The target is a molybdopterin converting factor from Commensalibacter, or possibly one domain of it. The binder, an antibody Fv, meets it where a strand and an acidic loop lead into a helical surface.

Target sequence: MIKICYFGFLKEILNLEEEQIEWSEGDSQELLTFLRSRSAFWAENLSDQNIFRIAINKKIIYQTTSISPGDEVAILPPVTGG

Starting design: VH: QVQLQESGPGLVKPSETLSLTCTVSGFSVGDDRLHWVRQAPGKGLEWLGVIDNSGDTTYNTPFTSRLTISVDTSKNQFSLKLSSVTAADTAVYYCARSIHGYLLHWGQGTLVTVSS VL: EIVLTQSPDFQSVTPKEKVTITCRASQSGLLVIHWYQQKPDQSPKLLIKHNSFRKSGIPSRFSGSGSGTDFTLTINSLEAEDAATYYCQQDEDNILTFGQGTKLEIK

Here is the predicted structure of the unmutated complex.
């Protein structure tokens, strides 16, 4: 299991603050591929045109990074009022 | 360690019901999506159906009238019943566990022959 | 119903060759493809998940790519142990379908 948290406009658009999903192994790009595969709505909102950042266990990642069971993943839209 | 193992009769007569059990260890049958897949000799893989963690089943269309998949949580097993079998149902039968749509854990398979 | 058509059905190959197996879906959508290897008298073994992501422990000579309706599995430098049958699989709407399989044999 991993925990996924959604922030900013993603939280509002998806109407979802957090969820837990099954996870055995993979990386941040595979997670995005899985989430995009849920529906056209998920694919559109997590597309490459919507630049966002990923944090794993509260550390922002700058390249594809492994995700392990027990990890917490945050999907962060661009900072707009920071 | 996750393991799945099929068991049941290797020979079933035409028109009878094929009945198989998959015994699992390393997880509870009530927690995952569990599948049956078969493979006729010399042929490809054919998905039969799935039972999910809420007990809901989905069957491949050709089998909807003949196939039942069920769970026994007390024995940590799930089962397949396929009624009215013919020689076309001769195959190796696999049980499998999926994660995110791919079949990660497979049983070793059991050959079932439908013959008079 | 989504039909997956693999090509070729069979190929005789020489070690060290690059081998490409294709999987074409009958309709486009949010399709992701998983790839399995099956050796004689063995259960299928997961190789690639979600189009391009190798399962842990799978040699790097295996790679997957593609999107939409066209997907490929590539073996960049074939080894003798890679002689097997390969299947693609999809799971849209909780219904699984497999391609018909591609058998690779060593020359």
């Amino acid at each position: 299991m991993i925990k996924i948290c959604y922030f900013g406009f993603l939280k509002e658009i998806l109407n979802l603050e957090e969820e837990q999903i099954e996870w055995s192994e993979g990386d941040s790009q595979e997670l995005l591929t899985f989430l995009r595969s849920r529906s056209a709505f998920w694919a559109e909102n997590l597309s490459d045109q919507n630049i966002f950042r990923i944090a794993i266990n509260k550390k922002i990642i700058y390249q594809t990074t492994s995700i392990s069971p027990g990890d917490e993943v945050a999907i962060l839209p661009p900072v707009t009022g920071g | 360690q996750v393991q799945l193992q099929e068991s049941g009769p290797g020979l079933v007569k035409p028109s009878e019901t094929l009945s198989l059990t998959c015994t699992v260890s390393g997880f509870s049958v009530g927690d995952d999506r569990l599948h049956w897949v078969r493979q006729a000799p010399g042929k490809g893989l054919e998905w039969l159906g799935v039972i999910d963690n809420s007990g809901d089943t989905t069957y491949n269309t050709p089998f909807t009238s003949r196939l039942t998949i069920s769970v026994d949580t007390s024995k940590n097993q799930f089962s397949l019943k396929l009624s009215s079998v013919t020689a076309a149902d001769t195959a190796v039968y696999y049980c499998a566990r999926s994660i995110h749509g791919y079949l990660l854990h497979w049983g070793q398979g059991t050959l079932v022959t439908v013959s008079s | 119903e989504i039909v997956l058509t693999q090509s070729p059905d069979f190929q005789s190959v020489t070690p060290k060759e690059k081998v490409t197996i294709t999987c074409r879906a009958s309709q486009s959508g949010l399709l992701v493809i998983h790839w399995y290897q099956q050796k004689p008298d063995q259960s299928p073994k997961l190789l690639i998940k979600h189009n391009s992501f190798r399962k842990s422990g799978i040699p790097s000579r295996f790679s997957g790519s593609g999107s939409g309706t066209d997907f490929t599995l590539t073996i960049n430098s074939l080894e003798a142990e890679d002689a097997a049958t390969y299947y693609c699989q999809q799971d849209e709407d909780n219904i699984l379908t497999f391609g018909q399989g591609t058998k690779l044999e060593i020359k």

All structures and outcomes here are computed, and none comes from an assay. Numbering runs sequentially along each chain. Binder residues carry VH or VL, and unprefixed residues are the target's.

## Trial 1: VL F53K

VL F53, in CDR-L2, rests against D27, Q29, E30 and T33. Would you expect lysine here to help the binder engage?

Result: No, it should greatly hinder engagement. No reliable pose emerges, suggesting that positive charge cannot replace the ring's packing, even beside acidic residues.

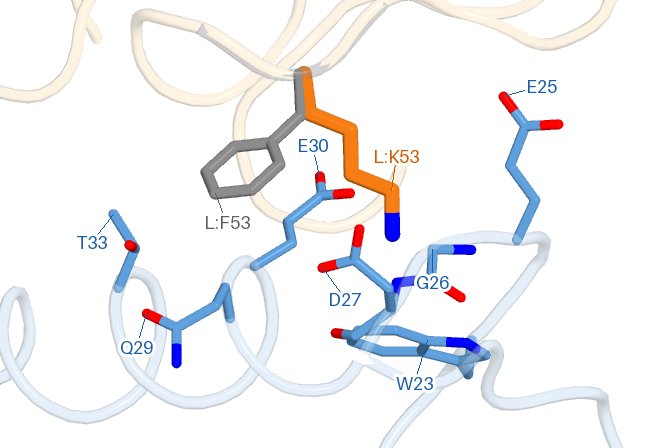
VL F53K overlaid on the earlier pose, with the old side chain gray, the new one orange, and target W23, E25, G26, D27, Q29, E30 and T33 blue. Dashes in these pictures mark polar contacts in a single prediction; some don't hold up in repeat predictions, and the text doesn't count them.

## Trial 2: VH I99M

VH I99, in CDR-H3, lies against E22. Is the methionine variant a poorer binder than the best design so far?

Result: No, it is predicted to be about equivalent, and isoleucine stays. Methionine also reaches W23 and S24, while VL V32 gains packing with S37 and VL H50 with F34. Extra contacts need not bring a benefit.

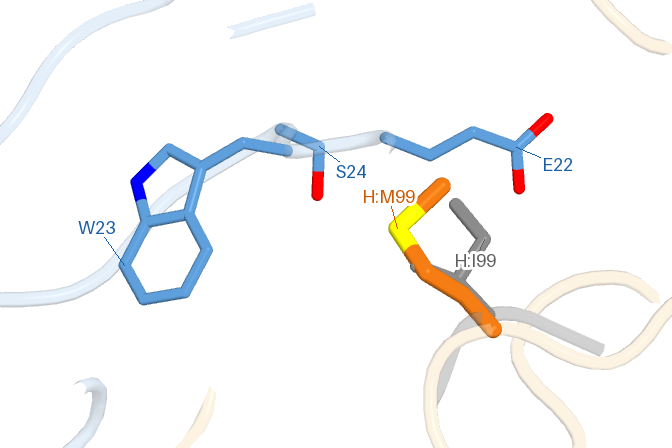
VH I99M beside target E22, W23 and S24.

## Trial 3: VL K49G

Framework residue VL K49 packs against E25 and E30, forms salt bridges with both, and hydrogen-bonds to the E25 backbone. With glycine, does the binder become less sticky?

Result: Yes, far less sticky in the prediction, with no dependable pose. Removing the side chain presumably removes an electrostatic anchor.

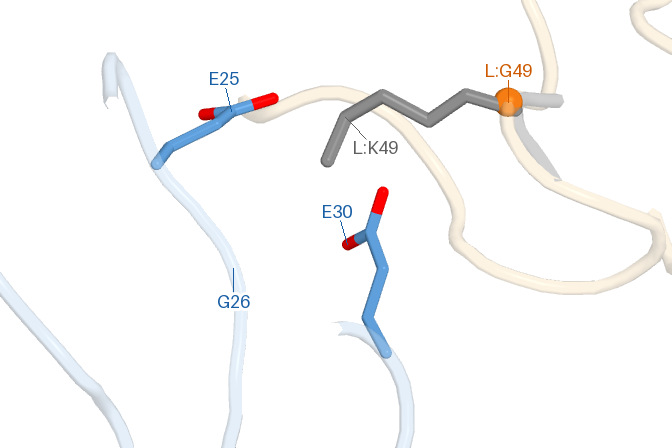
VL K49G overlaid on the earlier pose, with target E25, G26 and E30.

## Trial 4: VL K49I

Would you expect isoleucine to help where VL K49 bridges E25 and E30?

Result: No, it should severely hinder engagement. The binder's placement becomes uncertain, probably because hydrocarbon bulk offers the glutamates neither charge nor hydrogen bonds.

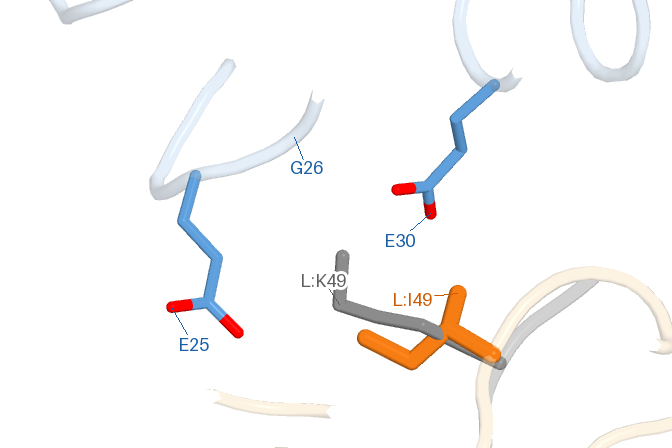
VL K49I overlaid on the earlier pose, with target E25, G26 and E30.

## Trial 5: VL F53N

A small polar amide replaces the VL F53 ring that covers D27, Q29, E30 and T33. Is this a poorer binder?

Result: Yes, it is predicted to be much poorer. No convincing pose is found, and the loss of broad packing is a likely cause.

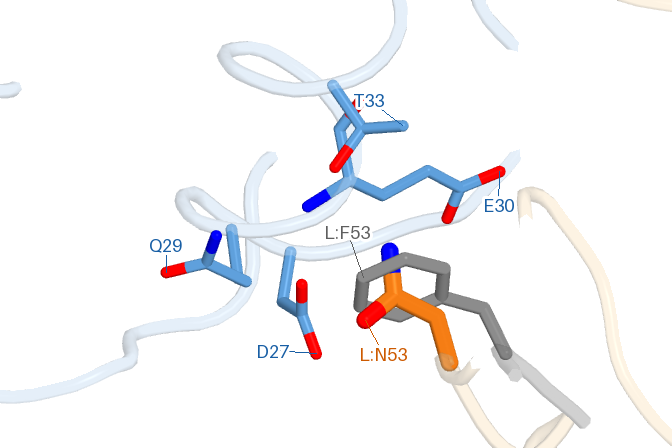
VL F53N beside target D27, Q29, E30 and T33.

## Trial 6: VL S56N

VL S56, in CDR-L2, hydrogen-bonds to E25 through its own backbone. Does asparagine make the binder less sticky?

Result: No, it is modelled as about equally sticky, and serine stays. Asparagine keeps the backbone bond and adds packing and a side-chain hydrogen bond to E25, which may merely replace bonds to water.

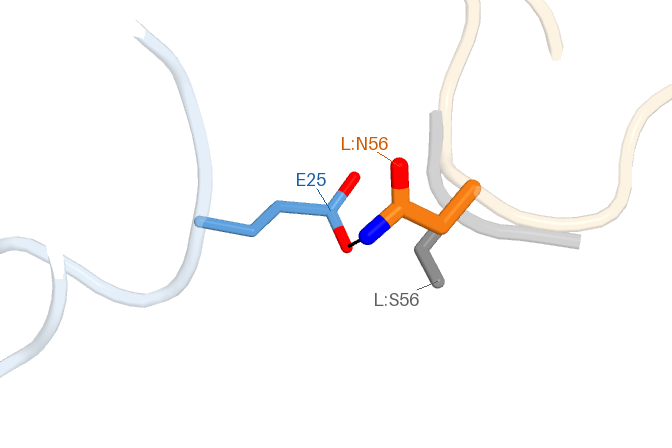
VL S56N beside target E25.

## Trial 7: VL F53I

Would you expect isoleucine, also hydrophobic, to help where VL F53 meets D27, Q29, E30 and T33?

Result: No, engagement should suffer badly. The pose is unresolved, suggesting that a branched hydrocarbon cannot stand in for a flat ring.

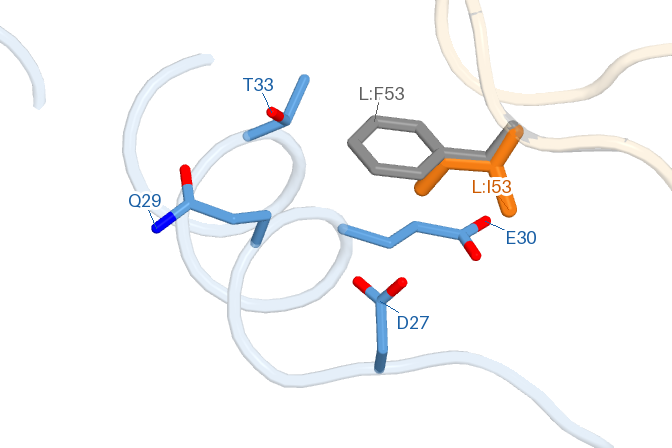
VL F53I overlaid on the earlier pose, with target D27, Q29, E30 and T33.

## Trial 8: VL H50D

VL H50, in CDR-L2, leans on E30 and hydrogen-bonds to it. Is the aspartate variant a poorer binder?

Result: Yes, far poorer by prediction, with no trustworthy pose. Aspartate probably trades the hydrogen bond for repulsion from E30.

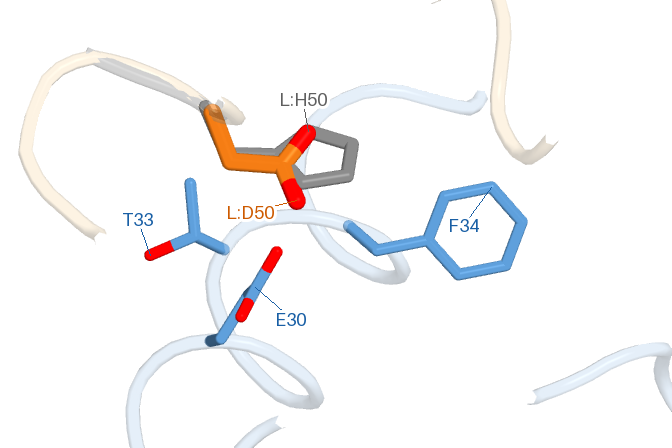
VL H50D overlaid on the earlier pose, with target E30, T33 and F34.

## Trial 9: VL V32L

VL V32, in CDR-L1, only grazes T33 and S37. With leucine, does the binder become less sticky?

Result: No, it is predicted to become much stickier, making this the best design so far. Leucine packs against F34 and S37, although VL L30 loses contact with A40. The longer side chain likely fills a gap beside the helix.

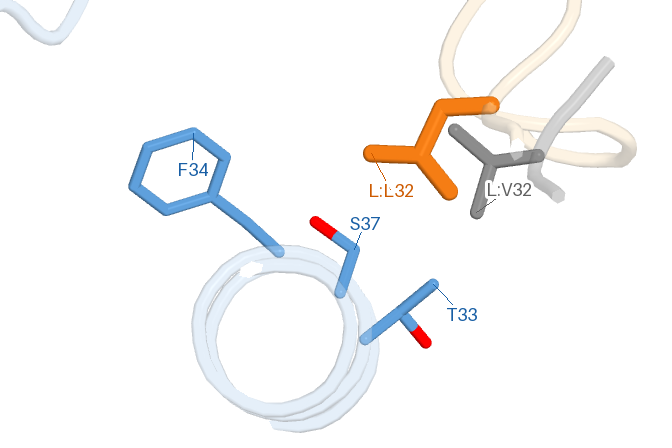
VL V32L beside target T33, F34 and S37.

## Trial 10: VL K49I

With VL L32 in place, VL K49 still pairs with E25 and E30. Would you expect isoleucine to help in this setting?

Result: No, it should again hinder engagement sharply, leaving no clear pose. Better packing elsewhere apparently cannot make up for the lysine's polar contacts.

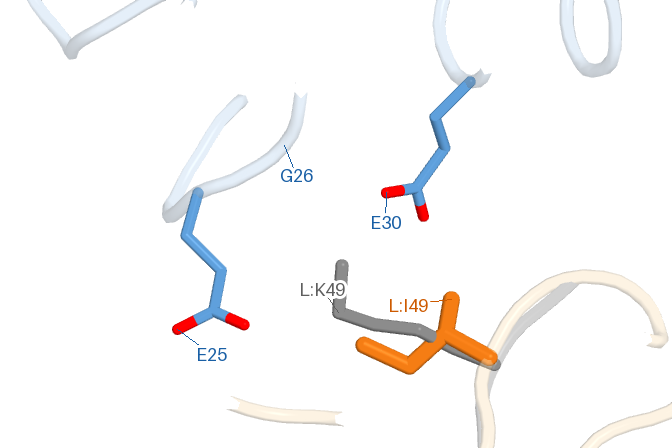
VL K49I overlaid on the earlier pose, with target E25, G26 and E30.

## Trial 11: VH D32S

VH D32, in CDR-H1, sits near E22, which is also negative. Is the serine variant a poorer binder?

Result: No, it is computed to bind better and becomes the best design so far. Serine hardly contacts E22, so the gain probably comes from relieving repulsion.

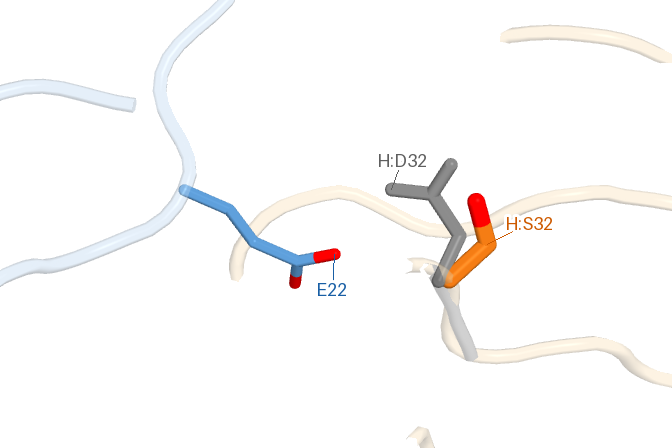
VH D32S beside target E22.

## Trial 12: VL F53R

VL F53 now lies across Q29, E30 and T33. Does arginine make the binder less sticky?

Result: Yes, it is expected to be far less sticky. Arginine forms salt bridges with D27 and E30 but packs only against E30, while VL K49 loses its E25 salt bridge and E30 packing. The new charge pairs seem not to repay those losses.

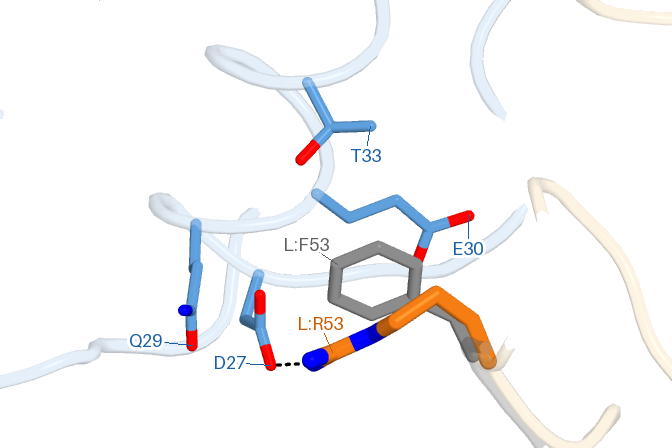
VL F53R beside target D27, Q29, E30 and T33.

## Trial 13: VL F53L

Would you expect leucine to help where VL F53 touches Q29, E30 and T33?

Result: No, it should strongly hinder engagement. As with isoleucine, no firm pose appears, which again points to the ring's shape.

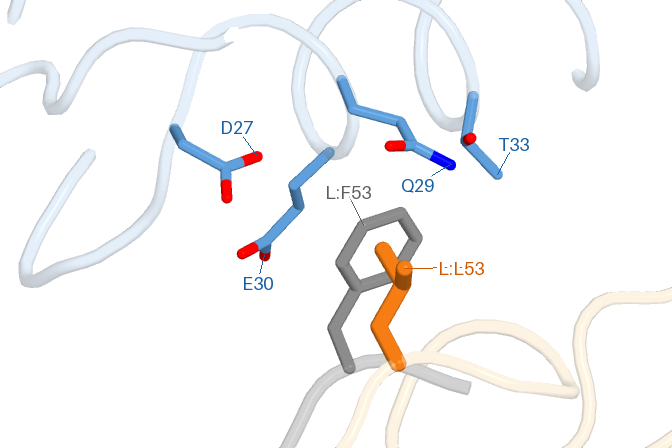
VL F53L beside target D27, Q29, E30 and T33.

## Trial 14: VL F53N

Asparagine replaces VL F53 against Q29, E30 and T33, this time alongside VL L32 and VH S32. Is it a poorer binder than the best design so far?

Result: Yes, it is predicted to be poorer, though the drop is smaller than in trial 5. Asparagine retains packing only with E30, and the carried edits may help hold the pose.

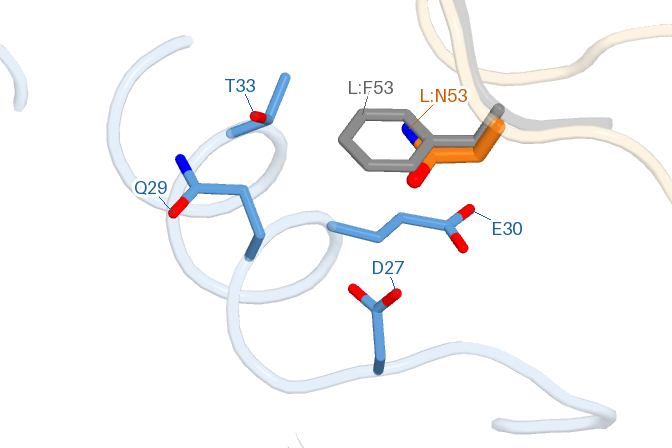
VL F53N beside target D27, Q29, E30 and T33.

## Trial 15: VH Y102H

VH Y102, in CDR-H3, just brushes S24 and E25. With histidine, does the binder become less sticky?

Result: Yes, it is modelled as less sticky. Histidine makes no consistent target contact, but losing so light a touch does not clearly explain the decline.

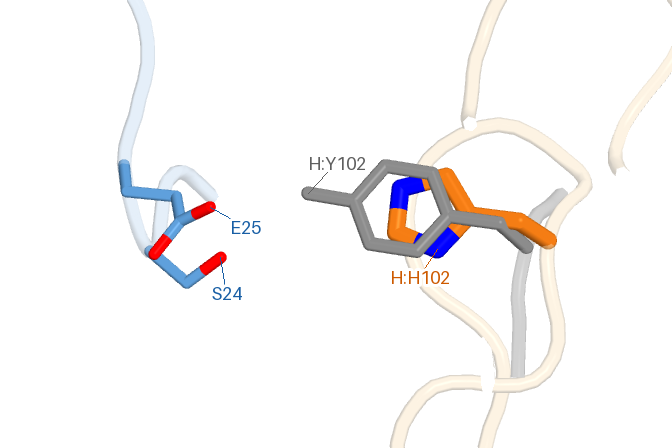
VH Y102H beside target S24 and E25.

## Trial 16: VH H100V

VH H100, in CDR-H3, packs against I21, E22, W23 and F34 and hydrogen-bonds to the E22 backbone. Would you expect valine to help?

Result: Yes, it should help greatly, and the edit is kept. Valine packs only against F34, while VH I99 gains W23 and S24. A compact nonpolar residue may suit F34 and let the loop settle. Contacts alone do not explain the gain, since VH I99M reaches the same residues without benefit.

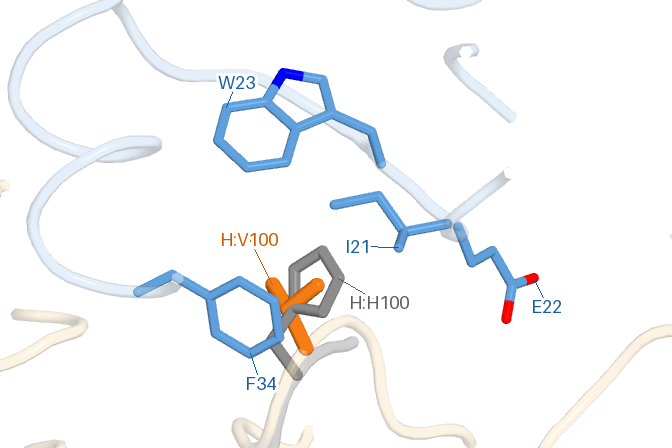
VH H100V beside target I21, E22, W23 and F34.

## What this target wants

The overall best design combines VL V32L, VH D32S and VH H100V, and is predicted to bind far better than the start.

Final design: VH: QVQLQESGPGLVKPSETLSLTCTVSGFSVGDSRLHWVRQAPGKGLEWLGVIDNSGDTTYNTPFTSRLTISVDTSKNQFSLKLSSVTAADTAVYYCARSIVGYLLHWGQGTLVTVSS VL: EIVLTQSPDFQSVTPKEKVTITCRASQSGLLLIHWYQQKPDQSPKLLIKHNSFRKSGIPSRFSGSGSGTDFTLTINSLEAEDAATYYCQQDEDNILTFGQGTKLEIK

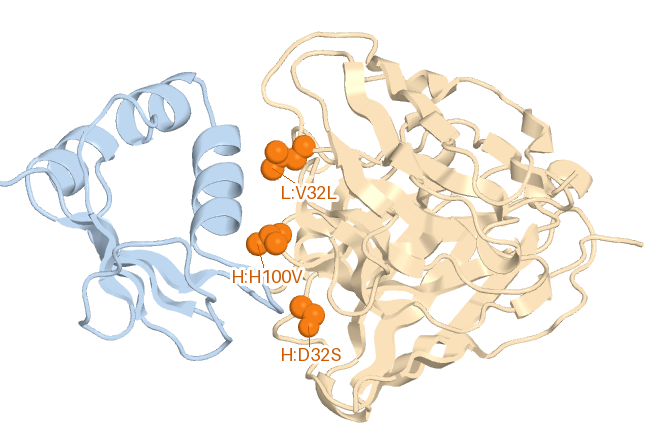
The final complex, with the target pale blue, the binder pale orange, and side chains that differ from the start as orange spheres.

The predictions favor polar partners for the target's glutamates: VL K49 bridging E25 and E30, and VL H50 hydrogen-bonding to E30. VH R97 also forms a salt bridge with E22 in the confidently modelled final interface, though no trial tests it.

Along the helix, they favor nonpolar side chains of particular shapes: the aromatic VL F53 across Q29, E30 and T33, VL L32 against F34 and S37, and the compact VH V100 against F34. They prefer neutral serine at VH 32 and tyrosine over histidine at VH 102, while tolerating methionine at VH 99 and asparagine at VL 56.

They disfavor acidic side chains beside E22 or E30, losing the lysine at VL 49, and exchanging the ring at VL 53 for an aliphatic, amide or positively charged side chain, even one that makes new salt bridges.